The starting design was a 78-residue minibinder that rested its second and third helices, and the loop between them, against a bacterial HU family DNA-binding protein.

Target: MTRSDIIKIVAEGTGLTKKDATAVIDGFLATIAWALQNDHSVTLVGFGTFKVKHRPPRQVKNPRTGKIVSLPARKVPVFVPSRELKAKVRGQSSEDTGES

Starting design: MSLKEELEELADELEKLVKKLKKKGRKKNRMLITFHSNAAKEGKLAAKSKNVSKKTLKEMIGYAKVLIKMAKRRLAEQ

Predicted starting complex, target first:
């Protein structure tokens, strides 16, 4: 399923024009990307949180030369699913909650 | 009007619409409230940022305009 497929589904499901559905999808993704670039989190209630993890700098040994090479600190975008989304993916069907 | 000024005005309108959507029914309008709130928050921050691109500003403006139209339609339908 591509972005193009999603735009089509959204337009059909909402009654929006394809132009307006495109603006919504592109604007939504741009908002998330900009927020993460600026170390902001974006929370979608019932779905999950887009955020940034900061990886510390590392030193690794070049196995050919034995020399130590420093890798810089970096930012990694991550998605943290909500409990509700995790339950949906595992199967919310009527599996008995009485069993752990 | 600059892109930043336009985005800030649209973000202010989004906030007003969020308040109206909540009064009409938080549970019923939950998804619109979520999208409108996030767009308003990040739109205002982008409008004040020195590092936001014109492309990002234009995409946020286009998004905000459609969100405003959707909320106004929802509110008019009662």
């Amino acid at each position: 399923m591509t972005r193009s497929d999603i735009i089509k589904i959204v337009a059909e499901g909402t009654g929006l024009t394809k132009k307006d559905a495109t603006a919504v999808i592109d604007g939504f993704l741009a908002t998330i990307a900009w927020a993460l670039q600026n170390d902001h989190s974006v929370t979608l209630v019932g779905f999950g949180t887009f955020k940034v993890k900061h990886r510390p700098p590392r030193q690794v040994k070049n196995p050919r030369t034995g020399k130590i090479v420093s890798l810089p600190a970096r930012k990694v975008p991550v998605f943290v699913p909500s409990r509700e989304l995790k339950a949906k993916v595992r199967g919310q069907s009527s599996e008995d909650t009485g069993e752990s | 009007m600059s892109l930043k000024e336009e985005l800030e005005e649209l973000a202010d309108e989004l906030e007003k619409l969020v308040k109206k959507l909540k009064k009409k029914g938080r549970k019923k309008n939950r998804m619109l409230i979520t999208f409108h709130s996030n767009a308003a928050k990040e739109g205002k921050l982008a409008a004040k940022s020195k590092n936001v691109s014109k492309k990002t500003l234009k995409e946020m403006i286009g998004y905000a305009k459609v969100l405003i139209k959707m909320a106004k339609r929802r509110l008019a339908e009662q």

The binder's Glu42, Ala46, Ser49, Val52, Thr56 and Met60 gathered around the target's Trp34, while its third helix ran along the target's helical face toward Leu16. All structures and binding effects here were computed, and none was tested experimentally. Each mutant was built on the best design so far, the working design, and changes always name binder residues.

Relative to the starting design, Asn38→Arg + Val52→Leu + Tyr63→Met weakened the predicted interaction. Arginine hydrogen-bonded to the target's Thr43 backbone, and the other new side chains kept their predecessors' partners. However, the binder lost its Glu42 hydrogen bond and Leu45 contact with the target's His40, possibly outweighing the gains.

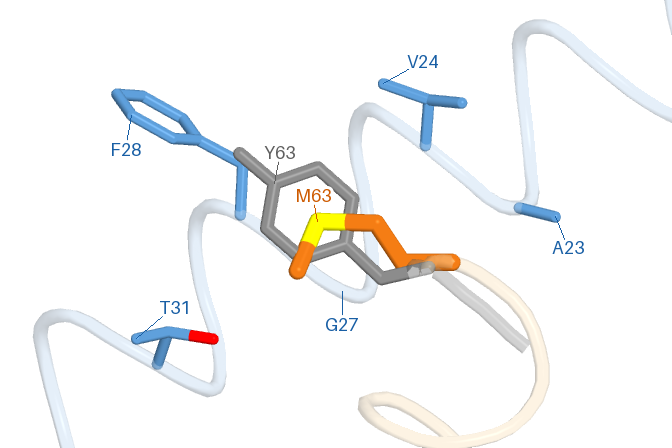
Tyr63→Met beside target Val24, Gly27 and Phe28, with the old side chain gray, the new one orange and target residues blue. The close-ups each come from a single predicted structure, whose polar contacts are dashed; the discussion ignores those that don't recur across predictions.

For Asn38→Asp + Glu59→Asp + Tyr63→Glu, the computed verdict was strongly unfavorable, and the binder could not be placed reliably. Tyr63 had covered the target's Val24, Gly27 and Phe28. Burying a charge on that nonpolar patch was a plausible cost, though not separable from the other changes.

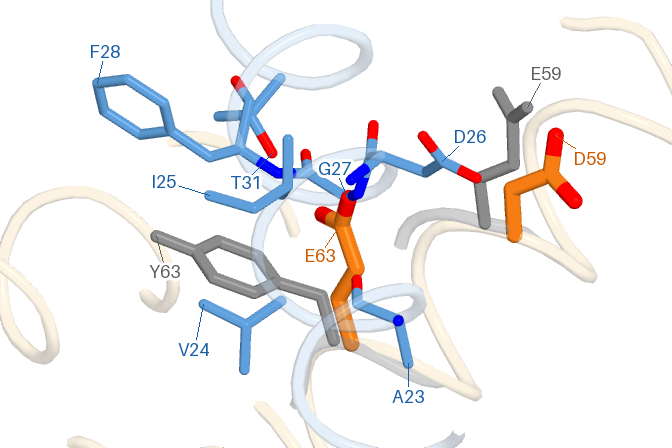
Tyr63→Glu and Glu59→Asp, overlaid on the earlier pose, near target Val24, Asp26, Gly27 and Phe28.

With Tyr63→Ile + Lys69→Glu + Met70→Leu, the binder became a much looser predicted partner. No dependable pose emerged. Lys69 had formed a salt bridge with the target's Asp20, so reversing its charge may have turned attraction into repulsion.

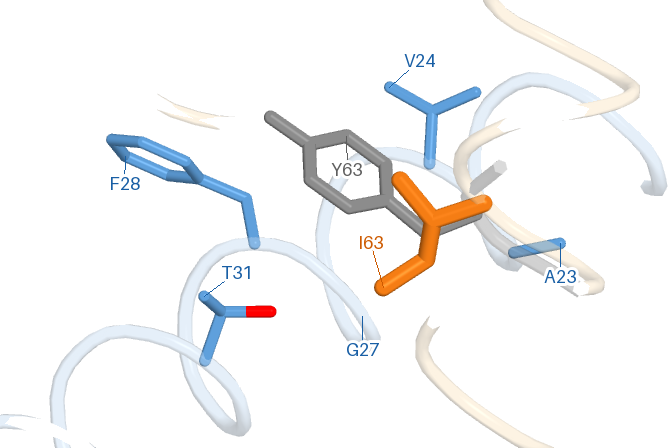
Tyr63→Ile beside target Val24, Gly27 and Phe28.

Val66→Ile ranked below the working design in modeled binding. Both side chains touched the target's Leu16, Asp20 and Val24. The contacts did not explain the loss, though space for an extra carbon may have been limited.

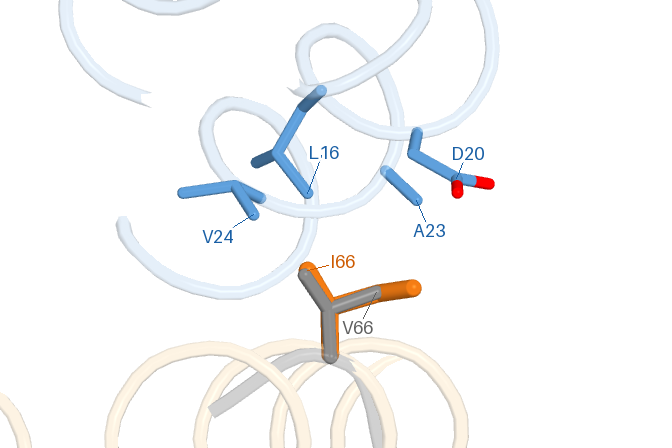
Val66→Ile beside target Leu16, Asp20 and Val24.

Adding Ala46→Leu was expected to make binding much weaker, and it left the pose uncertain. Alanine's methyl group had sat against the target's Trp34, probably too closely to admit a larger side chain.

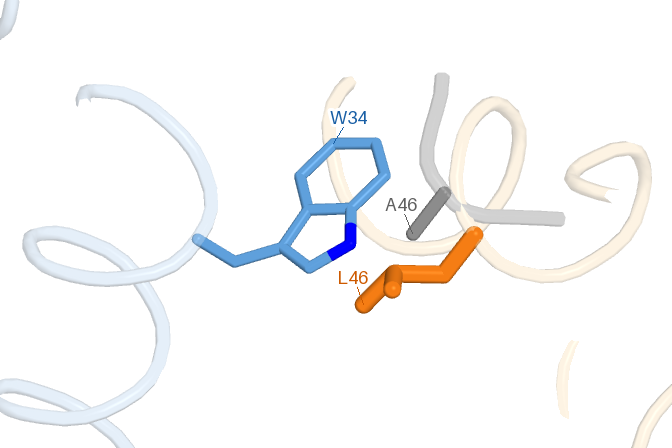
Ala46→Leu beside target Trp34.

Phe35→Ile left the predicted interaction about as strong as before. Phenylalanine had rested on the target's Phe28, whereas isoleucine found no consistent partner. That aromatic contact was apparently dispensable.

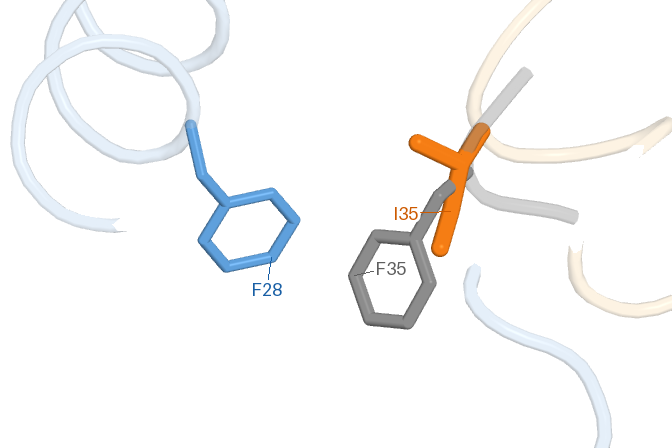
Phe35→Ile near target Phe28.

The modeled verdict on Thr56→Trp was unfavorable. Tryptophan kept threonine's contact with the target's Trp34 and also reached its Ala30. Touching more surface did not help, perhaps because the bulky ring fitted awkwardly.

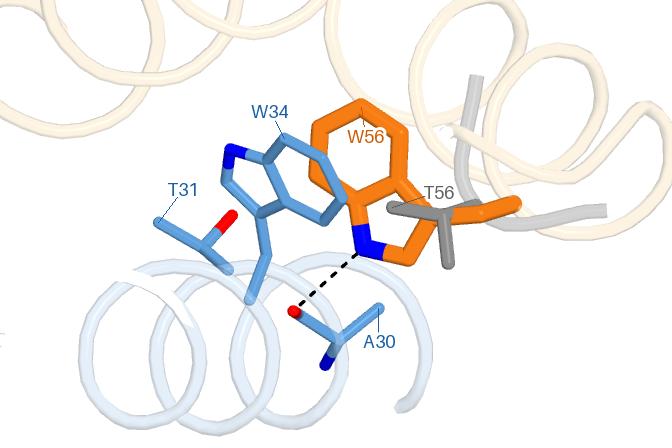
Thr56→Trp beside target Ala30, Thr31 and Trp34.

Phe35→Met + Leu45→Ile + Val66→Trp made the binder a far looser predicted partner, with no trustworthy pose. Crowding by tryptophan against the target's Leu16, Asp20 and Val24 would fit the earlier isoleucine result at position 66, but blame could not be assigned.

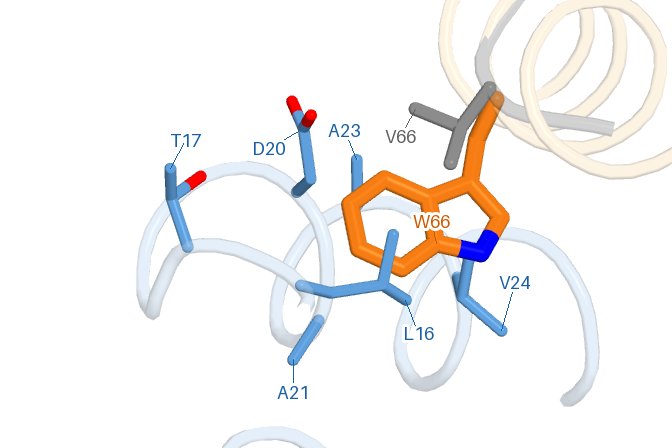
Val66→Trp, overlaid on the earlier pose, near target Leu16, Asp20 and Val24.

Against the working design, Glu42→Asp came out worse in computed binding, and its placement was uncertain. Glutamate had lain along the target's Thr31, Trp34 and Ala35 and hydrogen-bonded to its His40. Aspartate kept the charge but was one carbon shorter, suggesting that reach mattered.

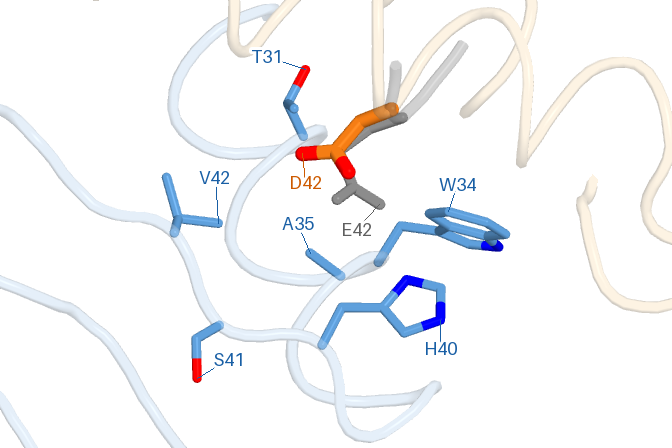
Glu42→Asp near target Thr31, Trp34, Ala35 and His40.

Adding Leu45→Phe was expected to make binding much tighter. Leucine had touched only the target's His40, whereas phenylalanine also met its Trp34 and Asn38. The broad, flat ring probably filled the space between them better. This mutant became the working design.

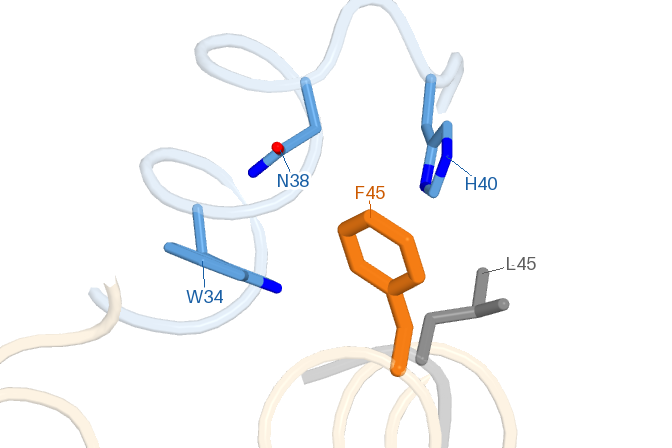
Leu45→Phe beside target Trp34, Asn38 and His40.

Relative to this new working design, Glu42→Met + Phe45→Tyr + Tyr63→Phe greatly weakened the predicted interaction. Methionine preserved the packing but could not retain the hydrogen bond to the target's His40, and Tyr45 lost touch with the target's Asn38. Phe63 kept the same partners. Either loss could have contributed, despite some new contacts with the target's Trp34.

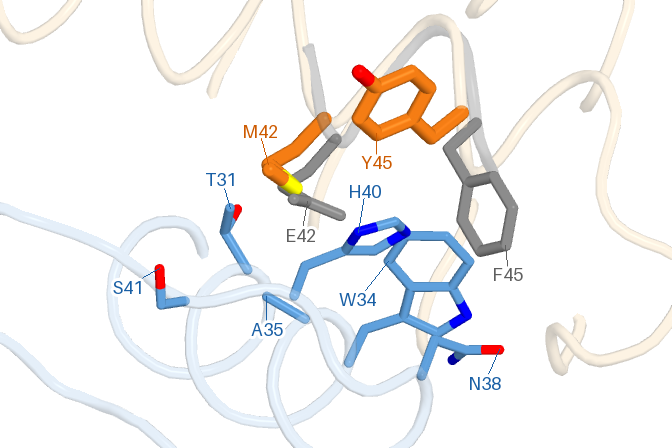
Glu42→Met and Phe45→Tyr beside target Thr31, Trp34, Asn38 and His40.

For Phe35→Ser + Asn38→Gln + Asn51→Phe, the computed verdict was strongly unfavorable, and no pose was convincing. In the working design, the binder's Asn38 had hydrogen-bonded to the target's Thr43 backbone, a bond that longer glutamine might have misaligned. Serine also removed nonpolar bulk beside the target's Phe28 and Leu44, while Asn51 had only grazed the target's Trp34.

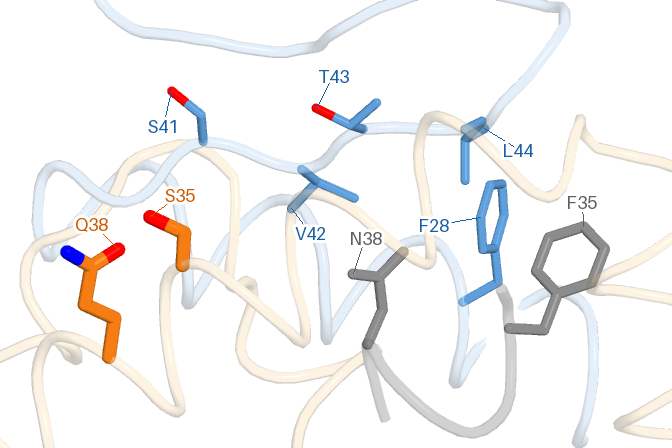
Asn38→Gln and Phe35→Ser, overlaid on the earlier pose, near target Phe28, Thr43 and Leu44.

With Thr34→Ser, the binder was an essentially unchanged predicted partner. It traded packing on the target's Leu44 for contact with Val45 and hydrogen bonds to the Thr43 and Val45 backbone. The exchange apparently balanced out, and the mutant was not kept.

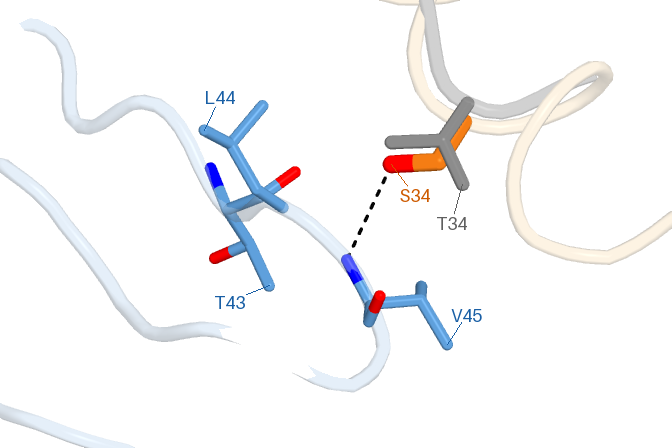
Thr34→Ser beside target Thr43, Leu44 and Val45.

Thr34→Ser + Phe35→Met + His36→Ser ranked above the working design in modeled binding. Here Ser34 both packed against the target's Leu44 and hydrogen-bonded to its Val45 backbone. Met35 only brushed the target, and position 36 had no lasting contact before or after. The binder's Arg30 gained a salt bridge to the target's Glu84, while its Met31 and Asn38 met the target's Leu44 and Val42, respectively. The second helix may have seated better, although no single change could be credited. All three were carried forward.

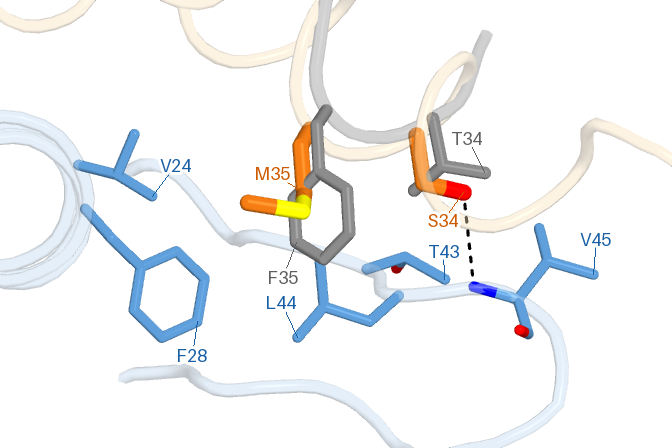
Thr34→Ser and Phe35→Met near target Phe28, Leu44 and Val45.

Adding Glu42→Pro + Glu59→Phe + Tyr63→Gln was expected to make binding much weaker, and the model found no secure placement. Replacing Glu59 removed a like charge near the target's Asp26. However, proline tends to disrupt helices and could not reproduce the bond to the target's His40, while glutamine offered a polar group to a nonpolar patch.

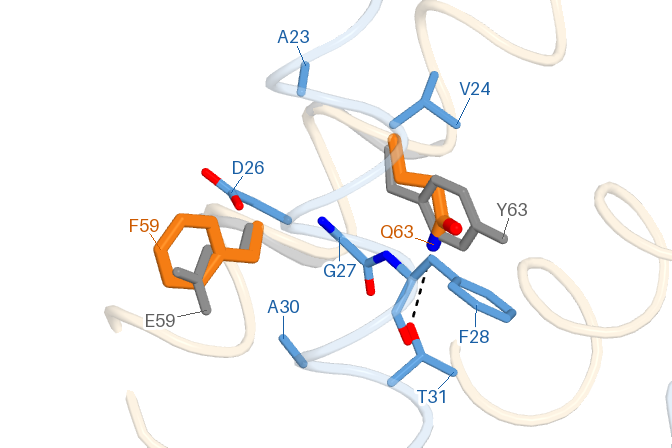
Tyr63→Gln and Glu59→Phe near target Val24, Asp26, Phe28 and Ala30.

Phe45→Leu + Ala46→Trp + Arg73→Asn left the predicted interaction far weaker and the pose unresolved. It undid the favorable phenylalanine and again put bulk against the target's Trp34, both likely costs given the single mutants. Arg73 had made only glancing contact with the target's Thr14.

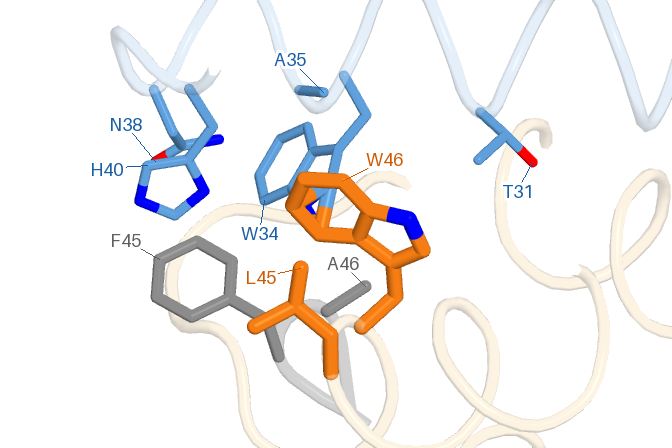
Phe45→Leu and Ala46→Trp near target Trp34, Asn38 and His40.

The modeled verdict on Glu42→Ser + Ala46→Gly + Ser49→Met was strongly unfavorable. Ser42 lost the target's His40 and Ala35 and scarcely reached its Thr31. Glycine gave up the contact with the target's Trp34, although Met49 still touched that ring. Shrinking both helical side chains probably left gaps.

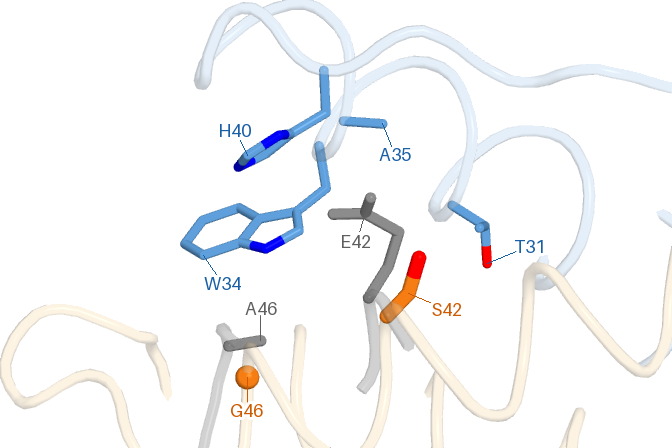
Glu42→Ser and Ala46→Gly near target Thr31, Trp34, Ala35 and His40.

The best design overall carried Thr34→Ser + Phe35→Met + His36→Ser + Leu45→Phe. Its interface was modeled with confidence, and its predicted binding was far better than that of the starting design.

Final design: MSLKEELEELADELEKLVKKLKKKGRKKNRMLISMSSNAAKEGKFAAKSKNVSKKTLKEMIGYAKVLIKMAKRRLAEQ

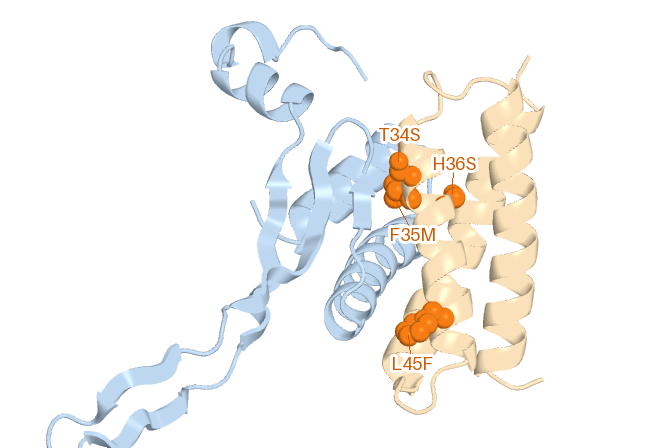
The final complex, with the target pale blue, the binder pale orange and side chains that differ from the start as orange spheres.

The predictions favored a close fit around the target's Trp34 and His40. On the binder, that meant an aromatic phenylalanine at 45, a small alanine at 46 and a glutamate at 42 long enough to hydrogen-bond to the histidine, with Ser49, Val52 and Met60 also lining the tryptophan. Along the target's strand and adjoining loop, the favored design used short polar side chains, Ser34 and Asn38, to bond to the backbone, while position 35 did not need a ring.

On the third helix, the predictions favored a compact valine at 66 and supported keeping Tyr63 over the target's nonpolar patch, Met70 against its Leu16 and Lys69 opposite its Asp20, although those three were only changed in combination. They argued against extra bulk at binder positions 46, 56 and 66, against shortening Glu42 or removing its hydrogen-bonding group, and, more tentatively, against acidic side chains at 63 and 69.